Changing a minibinder at the surface of a winged helix-turn-helix regulator

The target was a winged helix-turn-helix transcriptional regulator from Bacteroidota, possibly just one domain of it: MGGVIGGAIDAIDELTKRQKAVLKLIATNTTITYTEIAEALGINESPVGKHINALKTKGFIKRHGGTQGYWEINLEKNQ

The starting design was a 67-residue minibinder: SSKEKKNKKLAEKLADEIVAEAKSPEELIRLWLRTAAKNPSWSADIIDFLYTTMSKKFKKKEKAAAS

Predicted complex (target, then binder):
Amino acid sequence: MGGVIGGAIDAIDELTKRQKAVLKLIATNTTITYTEIAEALGINESPVGKHINALKTKGFIKRHGGTQGYWEINLEKNQ
Amino acid sequence: SSKEKKNKKLAEKLADEIVAEAKSPEELIRLWLRTAAKNPSWSADIIDFLYTTMSKKFKKKEKAAAS
Repeated sequence: MGGVIGGAIDAIDELTKRQKAVLKLIATNTTITYTEIAEALGINESPVGKHINALKTKGFIKRHGGTQGYWEINLEKNQ
Repeated sequence: SSKEKKNKKLAEKLADEIVAEAKSPEELIRLWLRTAAKNPSWSADIIDFLYTTMSKKFKKKEKAAAS
């Protein structure tokens, strides 16, 4: 019931504003493309890759199935 | 802007609702993402504002419950 706050909140605290927005876009549409993310944020595609890599490295997202796949979202700390 | 100011007021009210409803840190984050998705016109600043507001309030709530 009660307890120490940690895990998902600590991990999200480390994300930049832009990375939080990317995570939200992926959570909204798990088949979203790099182009669609760039358009939604009003930025070039090149920085989108950096944000995606940061989210992957921190364990928030994982790519399944290559070009016709989808994003899995994991909010658990266990990486 | 007037629109951004209104969005921040709405986000703050939603943060209170999310904090009251969430039973765990994981649920808090899930509700944050769902709420942001329901407001597709929100800027990255507003999405971040909702998060920082709700996470601060949630941490305060958890500290009060632990004492």

The site was mostly helical. The target offered nonpolar surface at A8, I9, I12, L23 and L75, alongside basic K17, K20 and K24 and acidic D13 and E76. The binder's second helix made mainly hydrophobic contacts there, while its third mixed packing with hydrogen bonds and salt bridges. All structures and effects on binding here were predictions, not measurements, and may be mistaken. Each candidate was made from, and compared with, the baseline, the best design up to that point.

The first candidate carried A44V in the third helix, where alanine had only grazed target K17 and A21. The change was computed to be favorable and entered the baseline. Valine packed against both residues, probably filling space that a methyl group left open, and binder S55 gained a hydrogen bond to target D13.

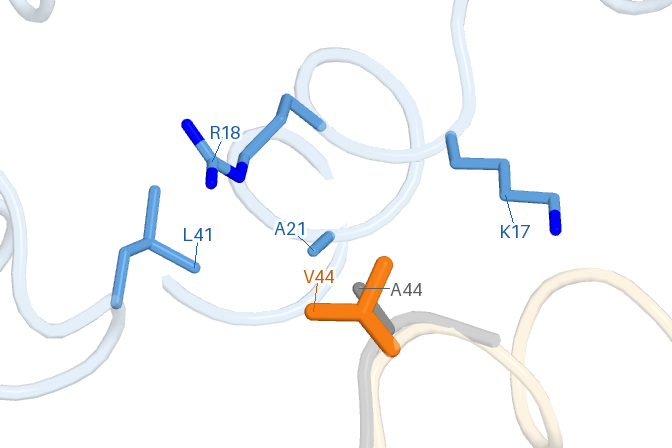
A44V near target K17, R18, A21 and L41, with the old side chain gray, the new one orange and target residues blue. The close-ups each come from a single predicted structure, whose polar contacts are dashed; the text goes by what most predictions agree on, which may be fewer bonds.

S55K replaced the serine making that hydrogen bond to target D13. It was expected to reduce affinity, so serine stayed. Lysine lay against target I9 and formed a salt bridge with D13, but binder K59 lost its bridge to target D10, and some second-helix packing disappeared. Those losses may have outweighed the new charge pair.

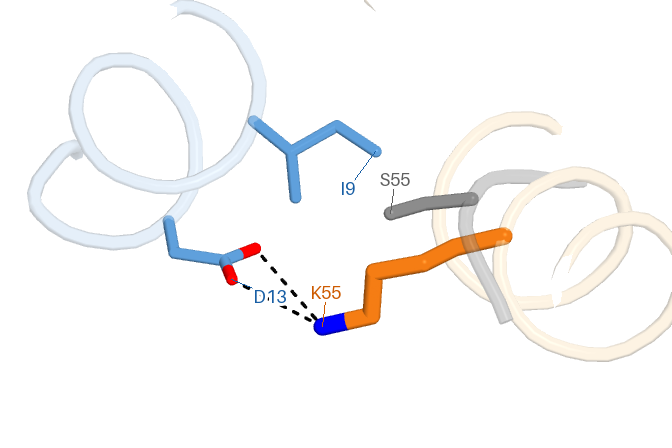
S55K beside target I9 and D13.

I29V shortened a second-helix side chain nestled among target A8, I9, I12 and L75. This was computed to be unfavorable and was dropped. Valine kept the other contacts but no longer reached target I9, suggesting that isoleucine's extra carbon helped fill this nonpolar patch.

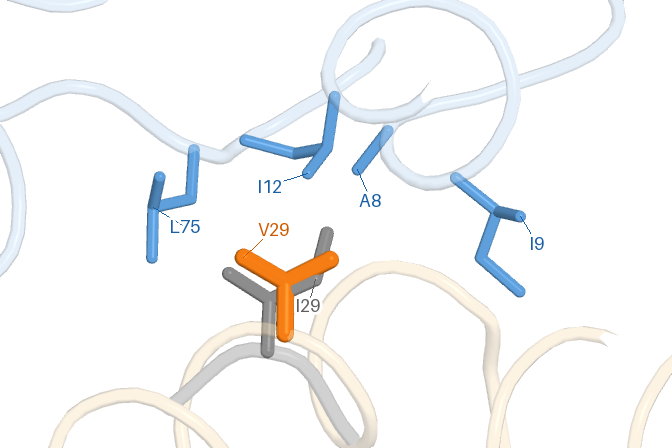
I29V among target A8, I9, I12 and L75.

E21K reversed a charge in the first helix, at a position with no lasting target contact. Affinity was expected to stay about the same, and the baseline stood. Lysine did not engage the target either, which probably explains the indifference.

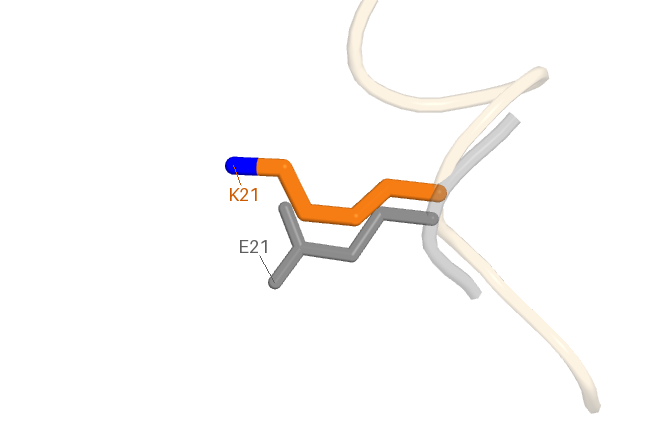
E21K, with no target residue close enough to draw.

W32Y changed the second-helix tryptophan that rested on target I12 and K20. The candidate was computed to be strongly unfavorable and was discarded. It could not be placed reliably on the target, so there were no new contacts to interpret. Possibly tyrosine's smaller ring could not stand in for the broad indole.

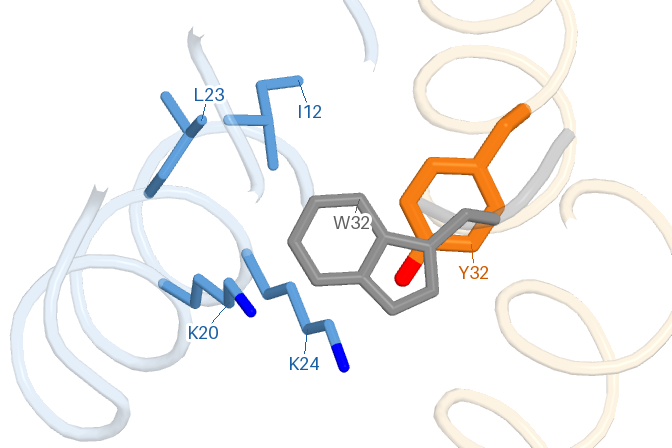
W32Y near target I12, K20, L23 and K24.

W32S put a small polar residue in place of the same tryptophan, over target I12 and K20. It was expected to reduce affinity greatly, and tryptophan remained. Serine made no persistent contact, and binder Y51 lost its hydrogen bonds to the target's I9 backbone and D13. Together, the two replacements suggested that tryptophan's bulk supported the surrounding interface.

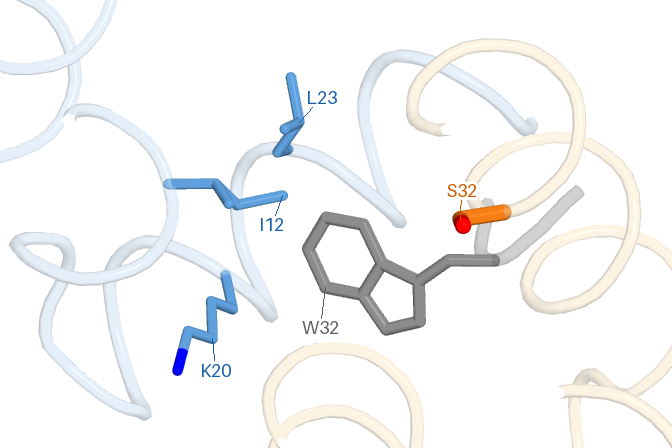
W32S near target I12, K20 and L23.

D48W replaced a third-helix aspartate that touched target K17 and formed a salt bridge with K20. Computed to be unfavorable, it was set aside. Tryptophan reached target I12, K20 and L23 and hydrogen-bonded to the K20 backbone, but the binder shifted, and its P25 and L28 left target I9. The ring apparently fitted only at the cost of a charge pair and existing packing.

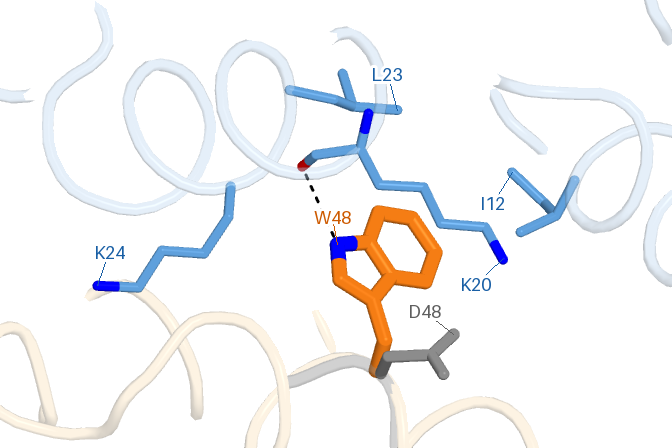
D48W near target I12, K20, L23 and K24, with the old binder laid onto the new pose.

The next candidate combined E26S and K59E. Binder E26, in the second helix, had sat against the like-charged target E76, while K59, in the third, had bridged to target D10 and D13. The pair was expected to reduce affinity sharply and was not kept. Serine only brushed the target, glutamate touched target I5, and binder S55 lost its hydrogen bond. Putting an acid near the target's aspartates was a plausible cause, but neither change was tested alone.

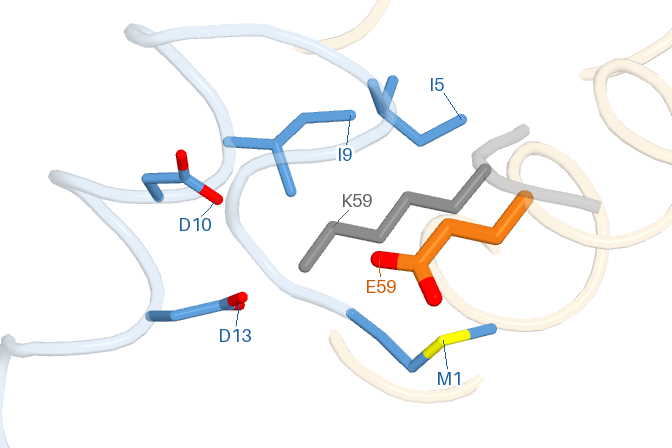
K59E near target I5, I9, D10 and D13.

V44Y and E62Q came together in the third helix, where valine had packed against target K17 and A21 and glutamate had skimmed target I5. This combination was computed to be unfavorable, leaving the baseline unchanged. Tyrosine contacted target A21 and A40 but not K17, and glutamine had no regular partner. The ring may have suited the spot less well than valine, although E62Q could have contributed.

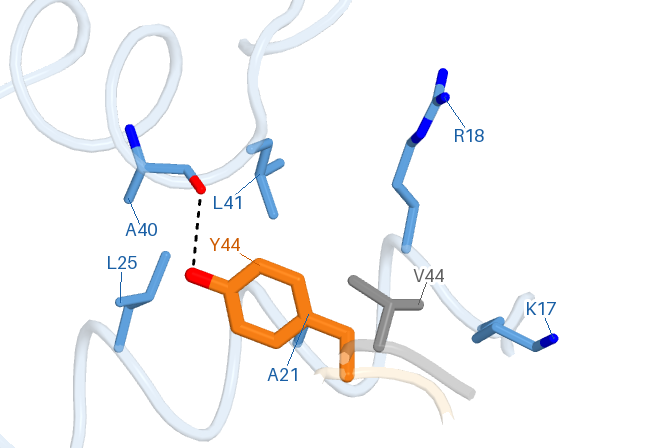
V44Y near target K17, A21, A40 and L41.

E26V removed the binder's negative charge beside target E76. It was expected to enhance affinity and was carried forward. Valine packed against both L75 and E76 in a target loop, probably relieving repulsion while adding hydrophobic contact.

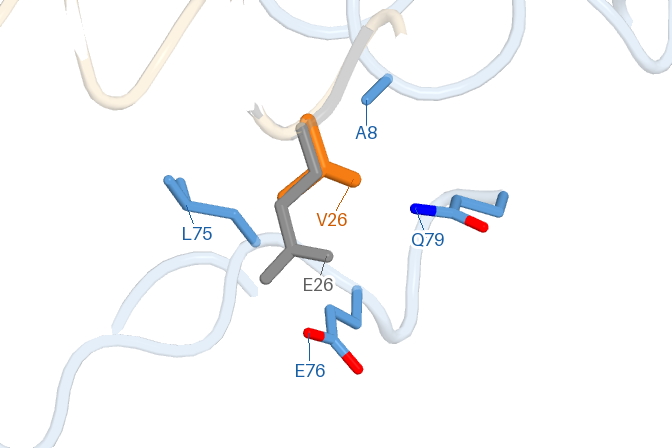
E26V near target A8, L75, E76 and Q79.

V26K then placed a positive charge where valine had touched target L75 and E76. The change was computed to be unfavorable, so valine stayed. Lysine formed a salt bridge with target E76 but missed L75, and binder R30 lost both its own bridge to target E76 and its packing against L75. The new charge pair seemed merely to displace an existing one.

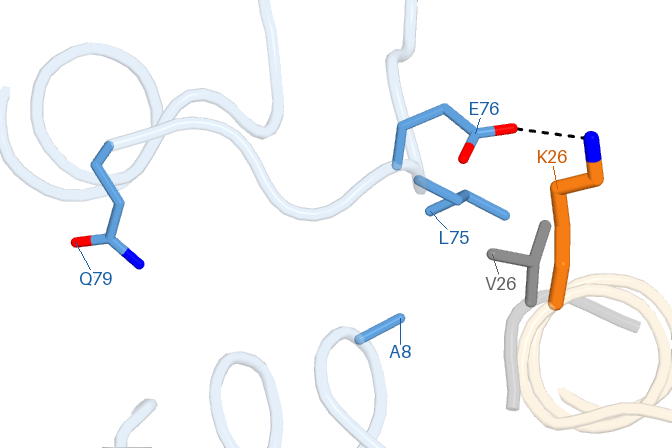
V26K near target A8, L75, E76 and Q79.

Another candidate joined K9R with S55K. Binder K9, in the first helix, had no regular target contact, and S55 now only brushed target I9 and D13. The result was computed to be highly unfavorable, and neither change was retained. Arginine stayed out of the interface. K55 bridged to target D13, while binder K59 lost that partner and I29 lost target I9. The lysines may have competed, though the contacts did not explain the size of the penalty.

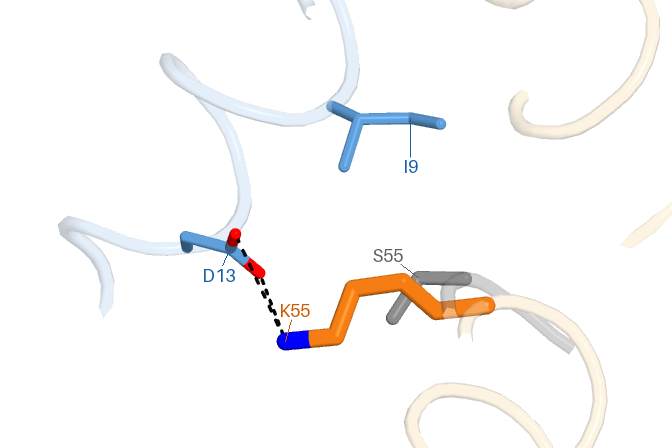
S55K, made together with K9R, beside target I9 and D13.

A65L enlarged a residue near the end of the third helix that had no sustained target contact. It was computed to be roughly neutral and was not adopted. Leucine found no partner either, so its added hydrophobic surface presumably went unused.

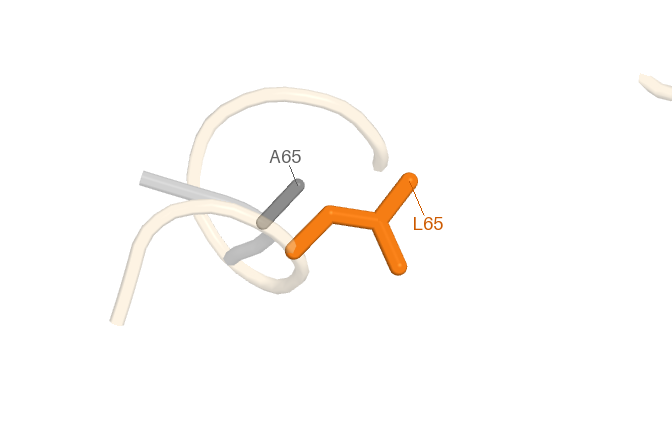
A65L, with no target residue near enough to show.

S55K was then tried alone on the baseline containing V26, where serine lightly touched target I9 and D13. It was expected to reduce affinity and was left out. Lysine again bridged to target D13 as binder K59 lost that bridge, while binder V26 and V44 lost target L75 and A21, respectively. This looked like an exchange of salt bridges at the expense of packing.

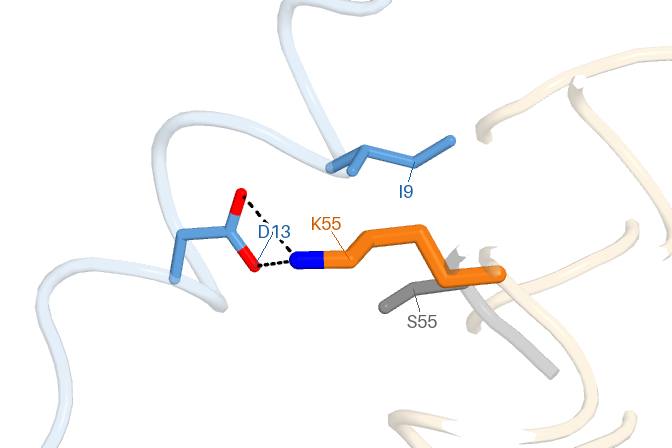
S55K with target I9 and D13.

A37G was next paired with S55K. The second-helix alanine had grazed target K24 and T28, and the serine had grazed target I9 and D13. This candidate was expected to enhance affinity, and both changes joined the baseline. Glycine made the same faint contacts as alanine, while K55 packed against target I9 and D13 and took over the D13 bridge from binder K59. Since S55K alone had been unfavorable on the same baseline, A37G appeared to make the difference, for reasons the contacts did not reveal.

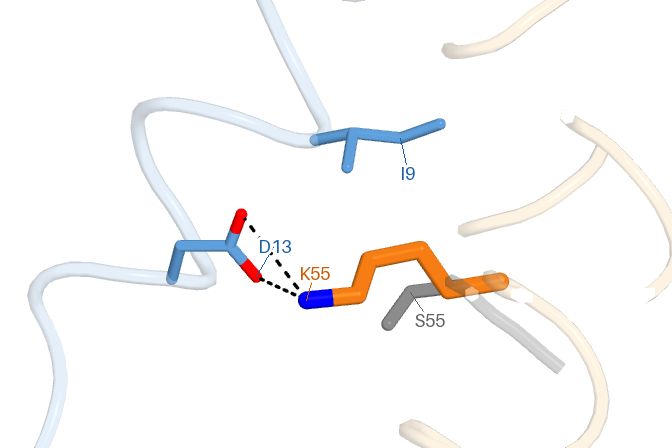
S55K, made together with A37G, beside target I9 and D13.

K3R and Y51F followed as a pair. Binder K3 lay in the first helix, outside the interface. Y51, in the third, had packed against target I12, D13 and K20 and hydrogen-bonded to D13 and the I9 backbone. The candidate was computed to be favorable and became the baseline. Phenylalanine gave up the hydrogen bonds but extended its packing to target I9, which binder I29 also regained, while arginine made no lasting contact. A buried hydroxyl must repay the cost of leaving water, so a nonpolar ring may have fitted better, although the two changes were not separated.

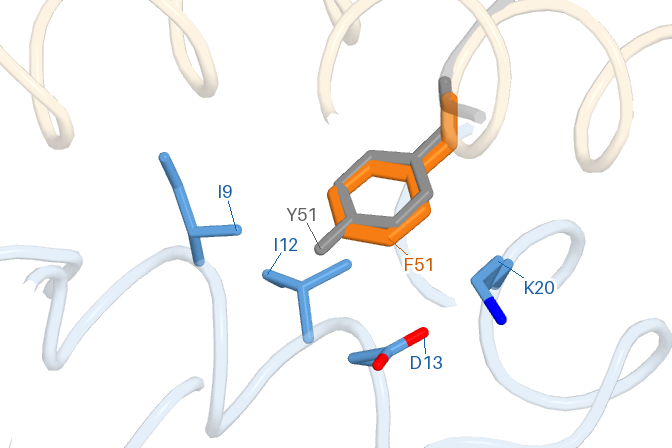
Y51F among target I9, I12, D13 and K20.

F51A removed the ring lying against target I9, I12, D13 and K20. It was expected to reduce affinity substantially, and phenylalanine was kept. Alanine reached only target K20, probably leaving the nonpolar surface at I9 and I12 poorly covered.

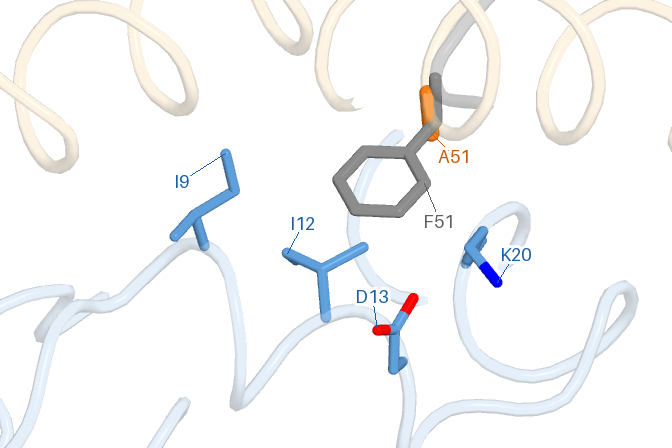
F51A among target I9, I12, D13 and K20.

The best design overall carried K3R, E26V, A37G, A44V, Y51F and S55K. It was computed to be far more favorable than the start, and its interface was predicted with confidence.

Its sequence was: SSREKKNKKLAEKLADEIVAEAKSPVELIRLWLRTAGKNPSWSVDIIDFLFTTMKKKFKKKEKAAAS

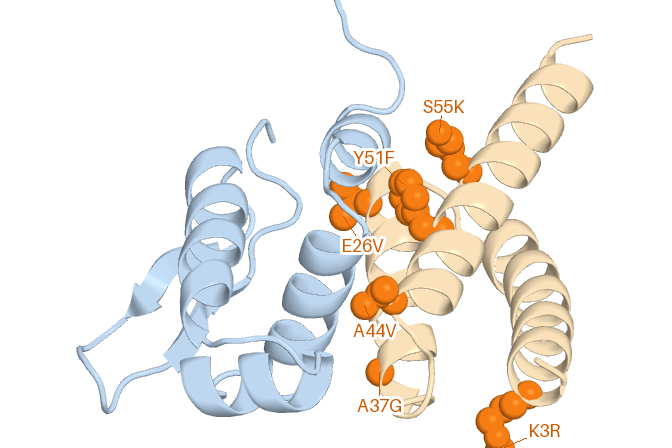
The whole final complex, with the target pale blue, the binder pale orange and side chains that differ from the start as orange spheres.

The predictions favored a binder that covered the target's I9 and I12 and the long side chain of its K20 with large nonpolar residues: isoleucine at binder position 29, tryptophan at 32 and an aromatic ring at 51, with phenylalanine in the best design. Binder P25, L28, L33 and F58 extended this packing but were never varied. Compact valines were preferred at 26, against target L75 and E76, and at 44, against target K17 and A21.

Around that core, the favored design paired binder R30 with target E76, D45 with target K17, D48 with target K20 and K55 with target D13, although lysine at 55 was favorable only alongside glycine at 37. The predictions argued against shrinking the core side chains, putting tryptophan at 48 and, less certainly, placing tyrosine at 44 or an acid at 59. They generally did not reward a new salt bridge that displaced an old one and cost packing, and lone changes outside the interface made little difference.